# Designing a minibinder against ClpS

The binder covers a loop and two helices on the ClpS core domain of an adaptor protein from Sphingobacteriaceae. This surface runs from a pocket with a polar rim and a hydrophobic lining onto a helical face that is acidic at one end, has a tryptophan in the middle and finishes with a lysine.

Target sequence: MSTVIETEVLEEVEVSSDIGEPVKLILWNDDFNTFEHVIACLIKYIKKTYDEAEAIAWIVHTKGKSILLEGSRPNLVEYYNILKFKGLTVSLD

Starting binder, 63 residues in three helices: LRPKSYYRRYARILRKLRNGEEFTEEEEEIATTLRIMSLLDRENGFDIEEFRRRIEEEAEAEQ

Co-folded model of the target and the binder:
């Protein structure tokens, strides 16, 4: 039945987006980084536009955190390491 | 984070947005940032009035 074939395709898609839950690169609020520094890092390393980076900085400041990227751990670990080296408070969740 | 230079600019823009006042070019950039914030924080229920109130409180505390 065609449903079986579509199920196998959907399972592959579901596995790629599945319970091995994609990790999130999260930027957390802190009391020492400036908006300028955060914005510059997000533009340079995460490739956000200026307006996106400024919006993220506000969300982090007012809500405590913002998701920067979602994906697999291997794809995100370098971004995490770079931002951590630049003094930002980040995690992979 | 340390947003000090942004509080008063944003407080003014939020009042103008609410009142339908005309924006300068610099103010249009901030309005764009506010729209992006609404999109990025959609899952958390972005509330522009709550944001305005918090920004105005922080702007007053900076005085």
């Amino acid at each position: 039945m065609s449903t079986v074939i579509e199920t196998e395709v959907l399972e592959e898609v579901e596995v790629s987006s599945d319970i091995g839950e994609p990790v999130k690169l999260i930027l957390w609020n802190d009391d020492f980084n400036t908006f300028e520094h955060v914005i510059a890092c997000l533009i340079k390393y995460i490739k956000k536009t200026y307006d996106e980076a400024e919006a993220i900085a506000w969300i982090v400041h007012t809500k405590g955190k913002s998701i920067l990227l979602e994906g697999s751990r291997p794809n995100l670990v370098e971004y995490y390491n770079i931002l951590k080296f630049k003094g930002l408070t980040v995690s992979l969740d | 984070l340390r947003p000090k230079s942004y509080y008063r600019r944003y407080a003014r823009i939020l009042r103008k947005l609410r009142n339908g006042e005309e924006f300068t070019e610099e103010e249009e950039e901030i309005a764009t940032t506010l729209r992006i914030m609404s999109l990025l924080d959609r899952e958390n229920g972005f509330d522009i009035e709550e944001f305005r109130r918090r920004i105005e409180e922080e702007a007053e505390a900076e005085q």

The binder's L1 occupies the pocket, helix 1 lays three tyrosines around target W58, helix 2 runs from target D51 to K63, and helix 3 meets target W58 and T62. All structures and effects here come from computation, and none has been confirmed by experiment. Each variant is compared with the parent sequence, meaning the best design so far. Mutations always refer to the binder.

## Helix 2 and the aromatic contacts

T33V is predicted to be beneficial. The threonine in helix 2 hydrogen bonds to target D51 and rests against target E54 and A55. Valine gives up the hydrogen bond but packs against all three. The two side chains have nearly the same shape, so the likely explanation is that a methyl group suits this spot beside alanine better than a hydroxyl, which is costly to strip of water. T33V joins the parent sequence.

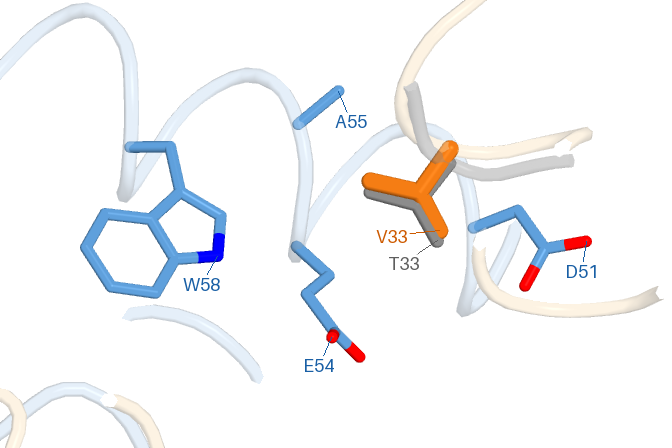
T33V beside target D51, E54, A55 and W58, with the old side chain in gray, the new one in orange and target residues in blue. These views use one predicted model apiece and draw its polar contacts as dashes; some don't hold up in repeat predictions, and the text doesn't count them.

Together, K4S, E29R and E56L are predicted to be neutral. In helix 2, E29 sits near the like charge of target D51, whereas arginine forms a salt bridge with target E54. Position 4 loses a marginal contact with target T34, and position 56 stays clear of the target. The better charge match brings no net gain, possibly because binder P3 and T32 lose their packing on target W58 and D51, respectively. The parent sequence stays.

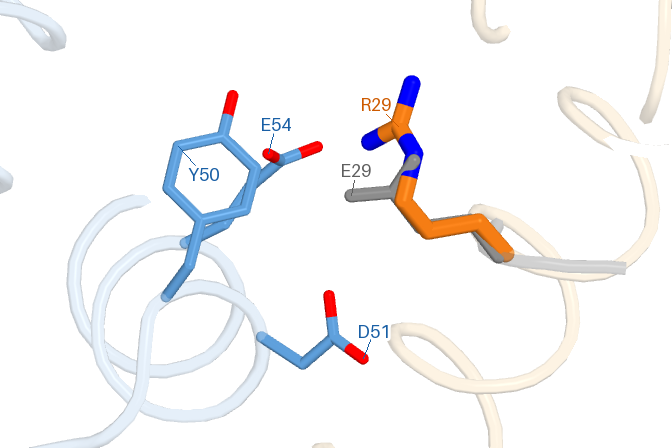
E29R with target Y50, D51 and E54.

With Y7R, L40A and F51Q, computed binding goes down sharply, and the variant is dropped. No reliable binding pose emerges, so only the old contacts can be read: Y7 lies against target W58 and hydrogen bonds to target H61, L40 covers target I59, and F51 touches target W58 and T62. Removing hydrophobic bulk from all three helices plausibly undermines the interface, though the individual costs are unknown.

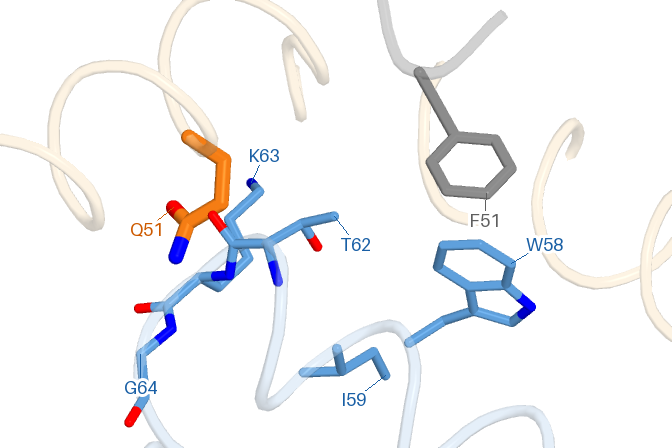
F51Q, laid onto the parent's pose, near target W58, I59, T62 and K63.

## The N-terminal loop

K4S alone leaves computed binding essentially unchanged. The lysine only grazes target T34, and serine makes no lasting contact. Binder R54 picks up a hydrogen bond to the backbone of target H61, without apparent benefit. Position 4 seems to contribute little, and the mutation is not kept.

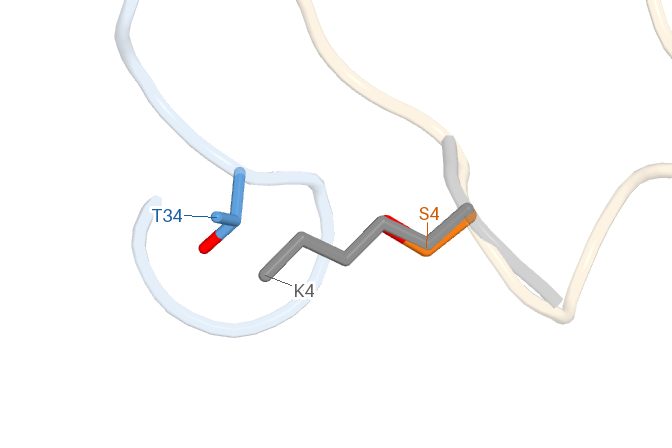
K4S next to target T34.

L1F is also predicted to be neutral. The backbone of L1 hydrogen bonds to target N29, D30 and H61, while its side chain nestles among target N33, F35, V38, A57 and V60. Phenylalanine preserves all of this and adds packing against target L27, N29 and D30, although binder P3 loses touch with target W58. The pocket apparently accepts either hydrophobic residue, so leucine stays.

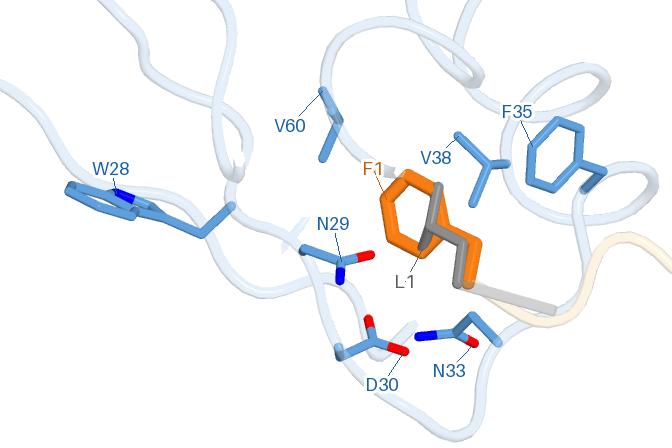
L1F among target N29, D30, N33, F35, V38 and V60.

## Around target D51, E54 and A55

The variant carrying V33M, I36V and R54K is expected to be a much weaker binder. In the parent sequence, V33 and I36 flank target A55, with I36 also touching target D51 and E52, and R54 hydrogen bonds to the backbone of target T62. The variant cannot be placed on the target with confidence and is discarded. Lengthening one side chain in helix 2 while shortening its neighbor may spoil their fit, but the change in helix 3 could also matter.

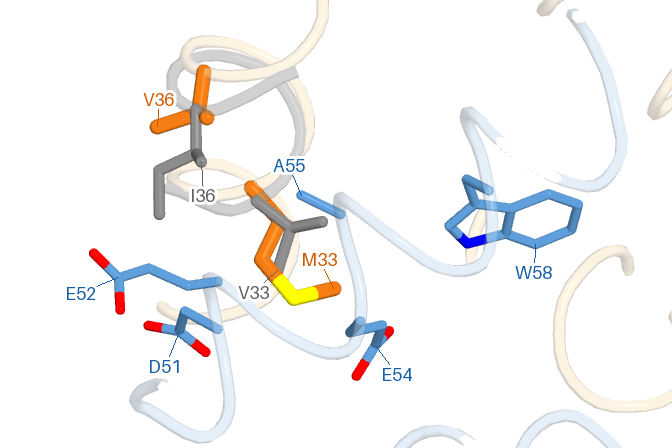
V33M and I36V, laid onto the parent's pose, near target D51, E52, E54 and A55.

Combining V33L, I36V and I55V is predicted to be strongly deleterious, again with no trustworthy pose. Besides reshaping the same pair in helix 2, this trims I55, which leans on target W58 from helix 3. Both variants contain I36V, making it a suspect, but it is never tested alone. The parent sequence is retained.

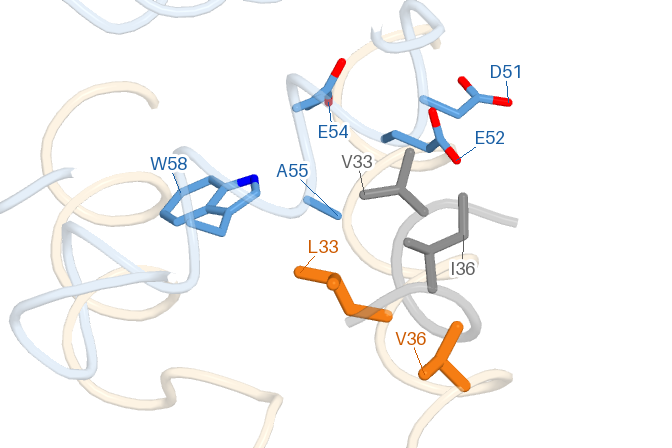
V33L and I36V, laid onto the parent's pose, near target D51, E52, E54 and A55.

For Y7T with V33R, computed binding holds about level. Threonine loses the hydrogen bond to target H61 and hardly reaches target W58. Arginine gives up target A55 but packs against target Y50 and forms salt bridges with target D51 and E54. A gain at the acidic patch may offset a loss at position 7, or both effects may be small. Neither mutation is kept, but a long side chain can evidently fit at position 33.

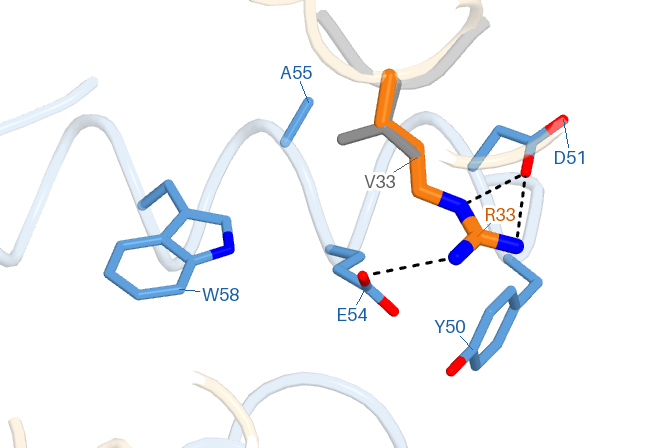
V33R with target Y50, D51, E54 and A55.

## Helix 3 and the surroundings of target W58

Computed binding goes up with E29R, R54Y and A61K. Tyrosine at position 54 still packs on target T62, but exchanges arginine's hydrogen bond to that residue's backbone for one to target H61. R29 removes the like charge near target D51, although here it only brushes that residue, and position 61 is off the interface. Binder L40 also gains contact with target A55 and I56. Since E29R appeared earlier in a neutral combination, R54Y is a tempting explanation, but it is not isolated. All three enter the parent sequence.

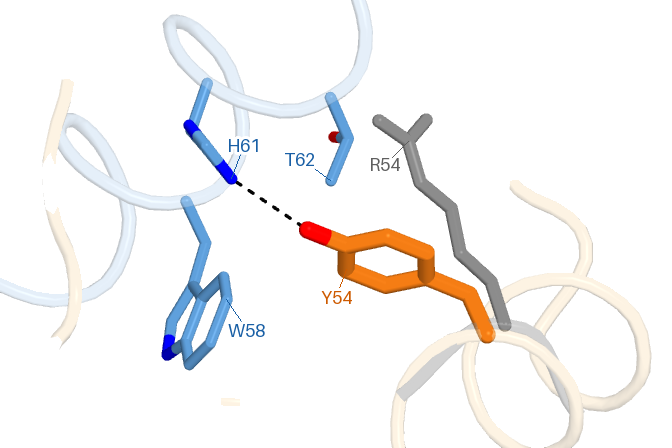
R54Y beside target W58, H61 and T62.

P3A with I13A is expected to be a much stronger binder. Proline in the N-terminal loop touches target F35, W58 and H61, and alanine keeps the first two. Position 13 has no lasting target contact either way. Binder Y10 gains a hydrogen bond to target W58, while L40 loses its new contacts. These small shifts hardly explain so large an effect. Perhaps a freer loop or altered packing in helix 1 seats the binder better. Both mutations are carried forward.

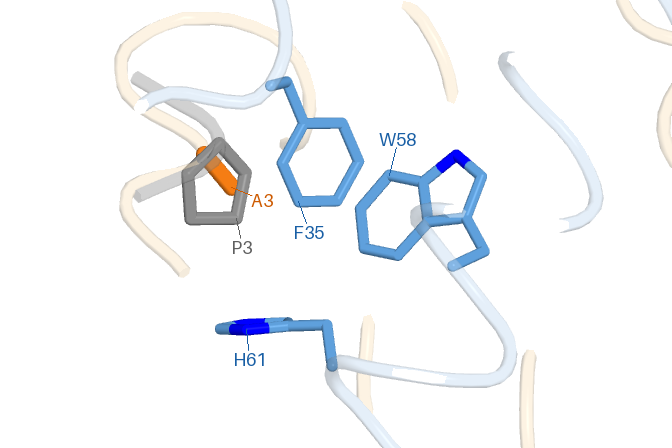
P3A against target F35, W58 and H61.

## Behind the binding face of helix 2

F23L, E25P and L39I together are predicted to be beneficial. None of these positions holds a contact with the target before or after, so the contacts offer no explanation. Position 23 is in the loop preceding helix 2, position 39 lies within that helix, and position 25 is at its start, where proline often fits well. An effect on the binder's own fold is therefore plausible. The parent sequence takes all three.

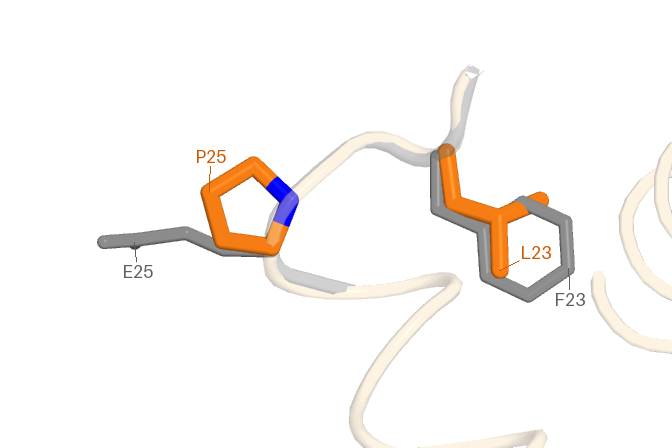
F23L and E25P, with no target residue close enough to be drawn.

## Along the target's helical face

V33I makes no appreciable difference to computed binding. Isoleucine meets target D51, E54 and A55 just as valine does, while neighboring binder T32 slips off target D51. The extra carbon seems to fit without adding anything useful, and valine remains.

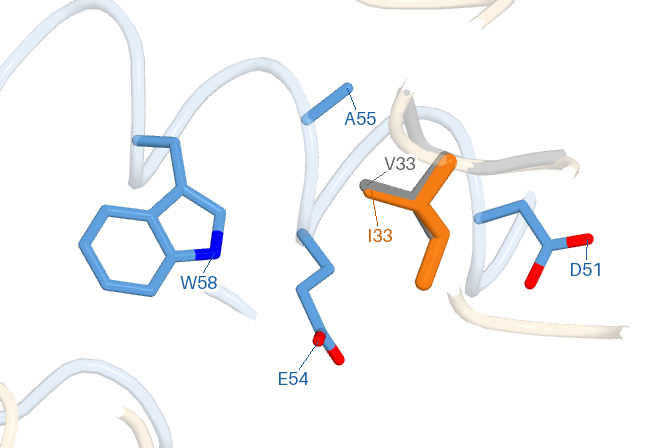
V33I against target D51, E54, A55 and W58.

Y10F is predicted to be deleterious. The ring in helix 1 still packs against target E54 and W58, but without the hydroxyl it hydrogen bonds to neither. New contacts elsewhere, including a salt bridge from binder R9 to target E54, do not make up the difference. This single mutation is good evidence that the hydroxyl matters, probably by satisfying polar groups that the ring covers. Tyrosine stays.

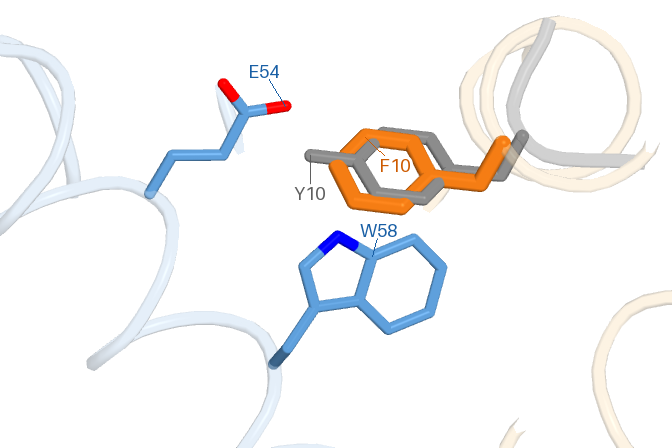
Y10F beside target E54 and W58.

With T32E and V33H, the design is expected to be a far weaker binder. T32 packs on target D51, whereas glutamate scarcely touches it and brings negative charge toward an acidic patch. Histidine hydrogen bonds to target D51 and E54 but loses target A55. Arginine also lost that contact in a neutral variant, so the added acid or the fit of the rigid ring may be the problem. Both mutations are rejected.

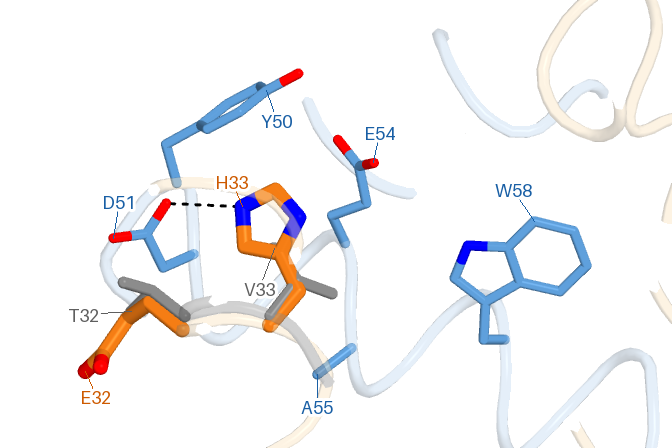
V33H and T32E near target Y50, D51, E54 and A55.

Computed binding drops steeply for A3G, D41F and F51T. Glycine loses the contacts that A3 makes in the current parent sequence with target F35, W58 and H61. F41 packs against target I59 and K63 but cannot reproduce aspartate's salt bridge to that lysine. T51 hydrogen bonds to target T62 and leaves target W58. The binder's N-terminal region also loosens at target T34, F35 and V60, and new contacts with target I59 and I67 fail to compensate. Any of these losses could contribute, and the variant is set aside.

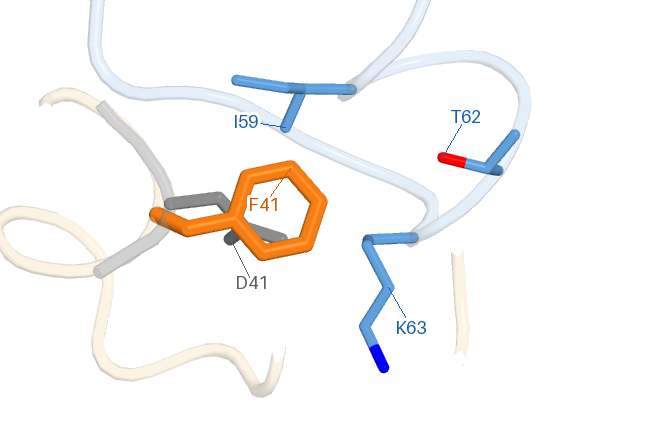
D41F with target I59, T62 and K63.

The combination of Y7W, L40V and D41E is predicted to be deleterious. W7 packs on target W58 and H61 but lacks tyrosine's hydrogen bond to the histidine, and binder A3 loses contact with that residue too. V40 and E41 both still touch target I59, and the salt bridge to target K63 survives. The changes around target H61 are a possible cause, although Y7T lost the same hydrogen bond in a neutral variant, so the contacts do not settle it. The parent sequence is unchanged.

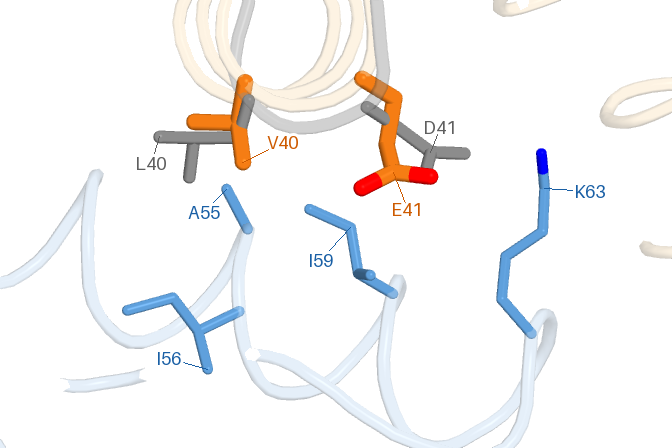
D41E and L40V near target A55, I56, I59 and K63.

## The whole interface

The best design carries P3A, I13A, F23L, E25P, E29R, T33V, L39I, R54Y and A61K. It is expected to be a much stronger binder than the starting design, and its interface is modelled with confidence.

Final sequence: LRAKSYYRRYARALRKLRNGEELTPEEERIATVLRIMSILDRENGFDIEEFRRYIEEEAEKEQ

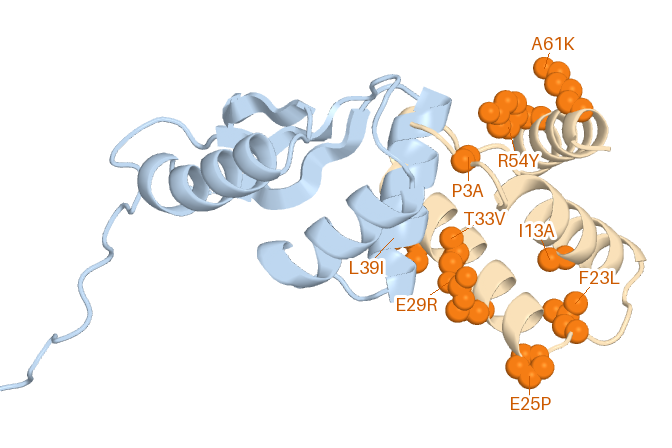
The final complex, with the target in pale blue, the binder in pale orange and side chains that differ from the start as orange spheres.

The predictions favor leucine or phenylalanine at binder position 1, filling the pocket while the backbone of the first two residues hydrogen bonds to its rim. Alanine at position 3 belongs to the best combination. Around target W58, the favored arrangement is Y6, Y7, Y10, F51 and I55, with the clearest evidence for the hydroxyl of Y10. Y7 and Y54 both hydrogen bond to target H61.

Along helix 2, the predictions favor valine or isoleucine at position 33, with I36 and M37 completing the cover over target A55 and L40 resting on target I59. Charges in the best design complement the target: R29 forms salt bridges with target D51 and E54, and D41 with target K63.

The clearest thing to avoid is removing the Y10 hydroxyl. Judging only from combined mutations, it also looks risky to shrink I36, put a polar residue at position 51, use glycine at position 3 or add an acid beside target D51. Extra contacts alone do not guarantee better computed binding, and positions that never touch the target can still improve it.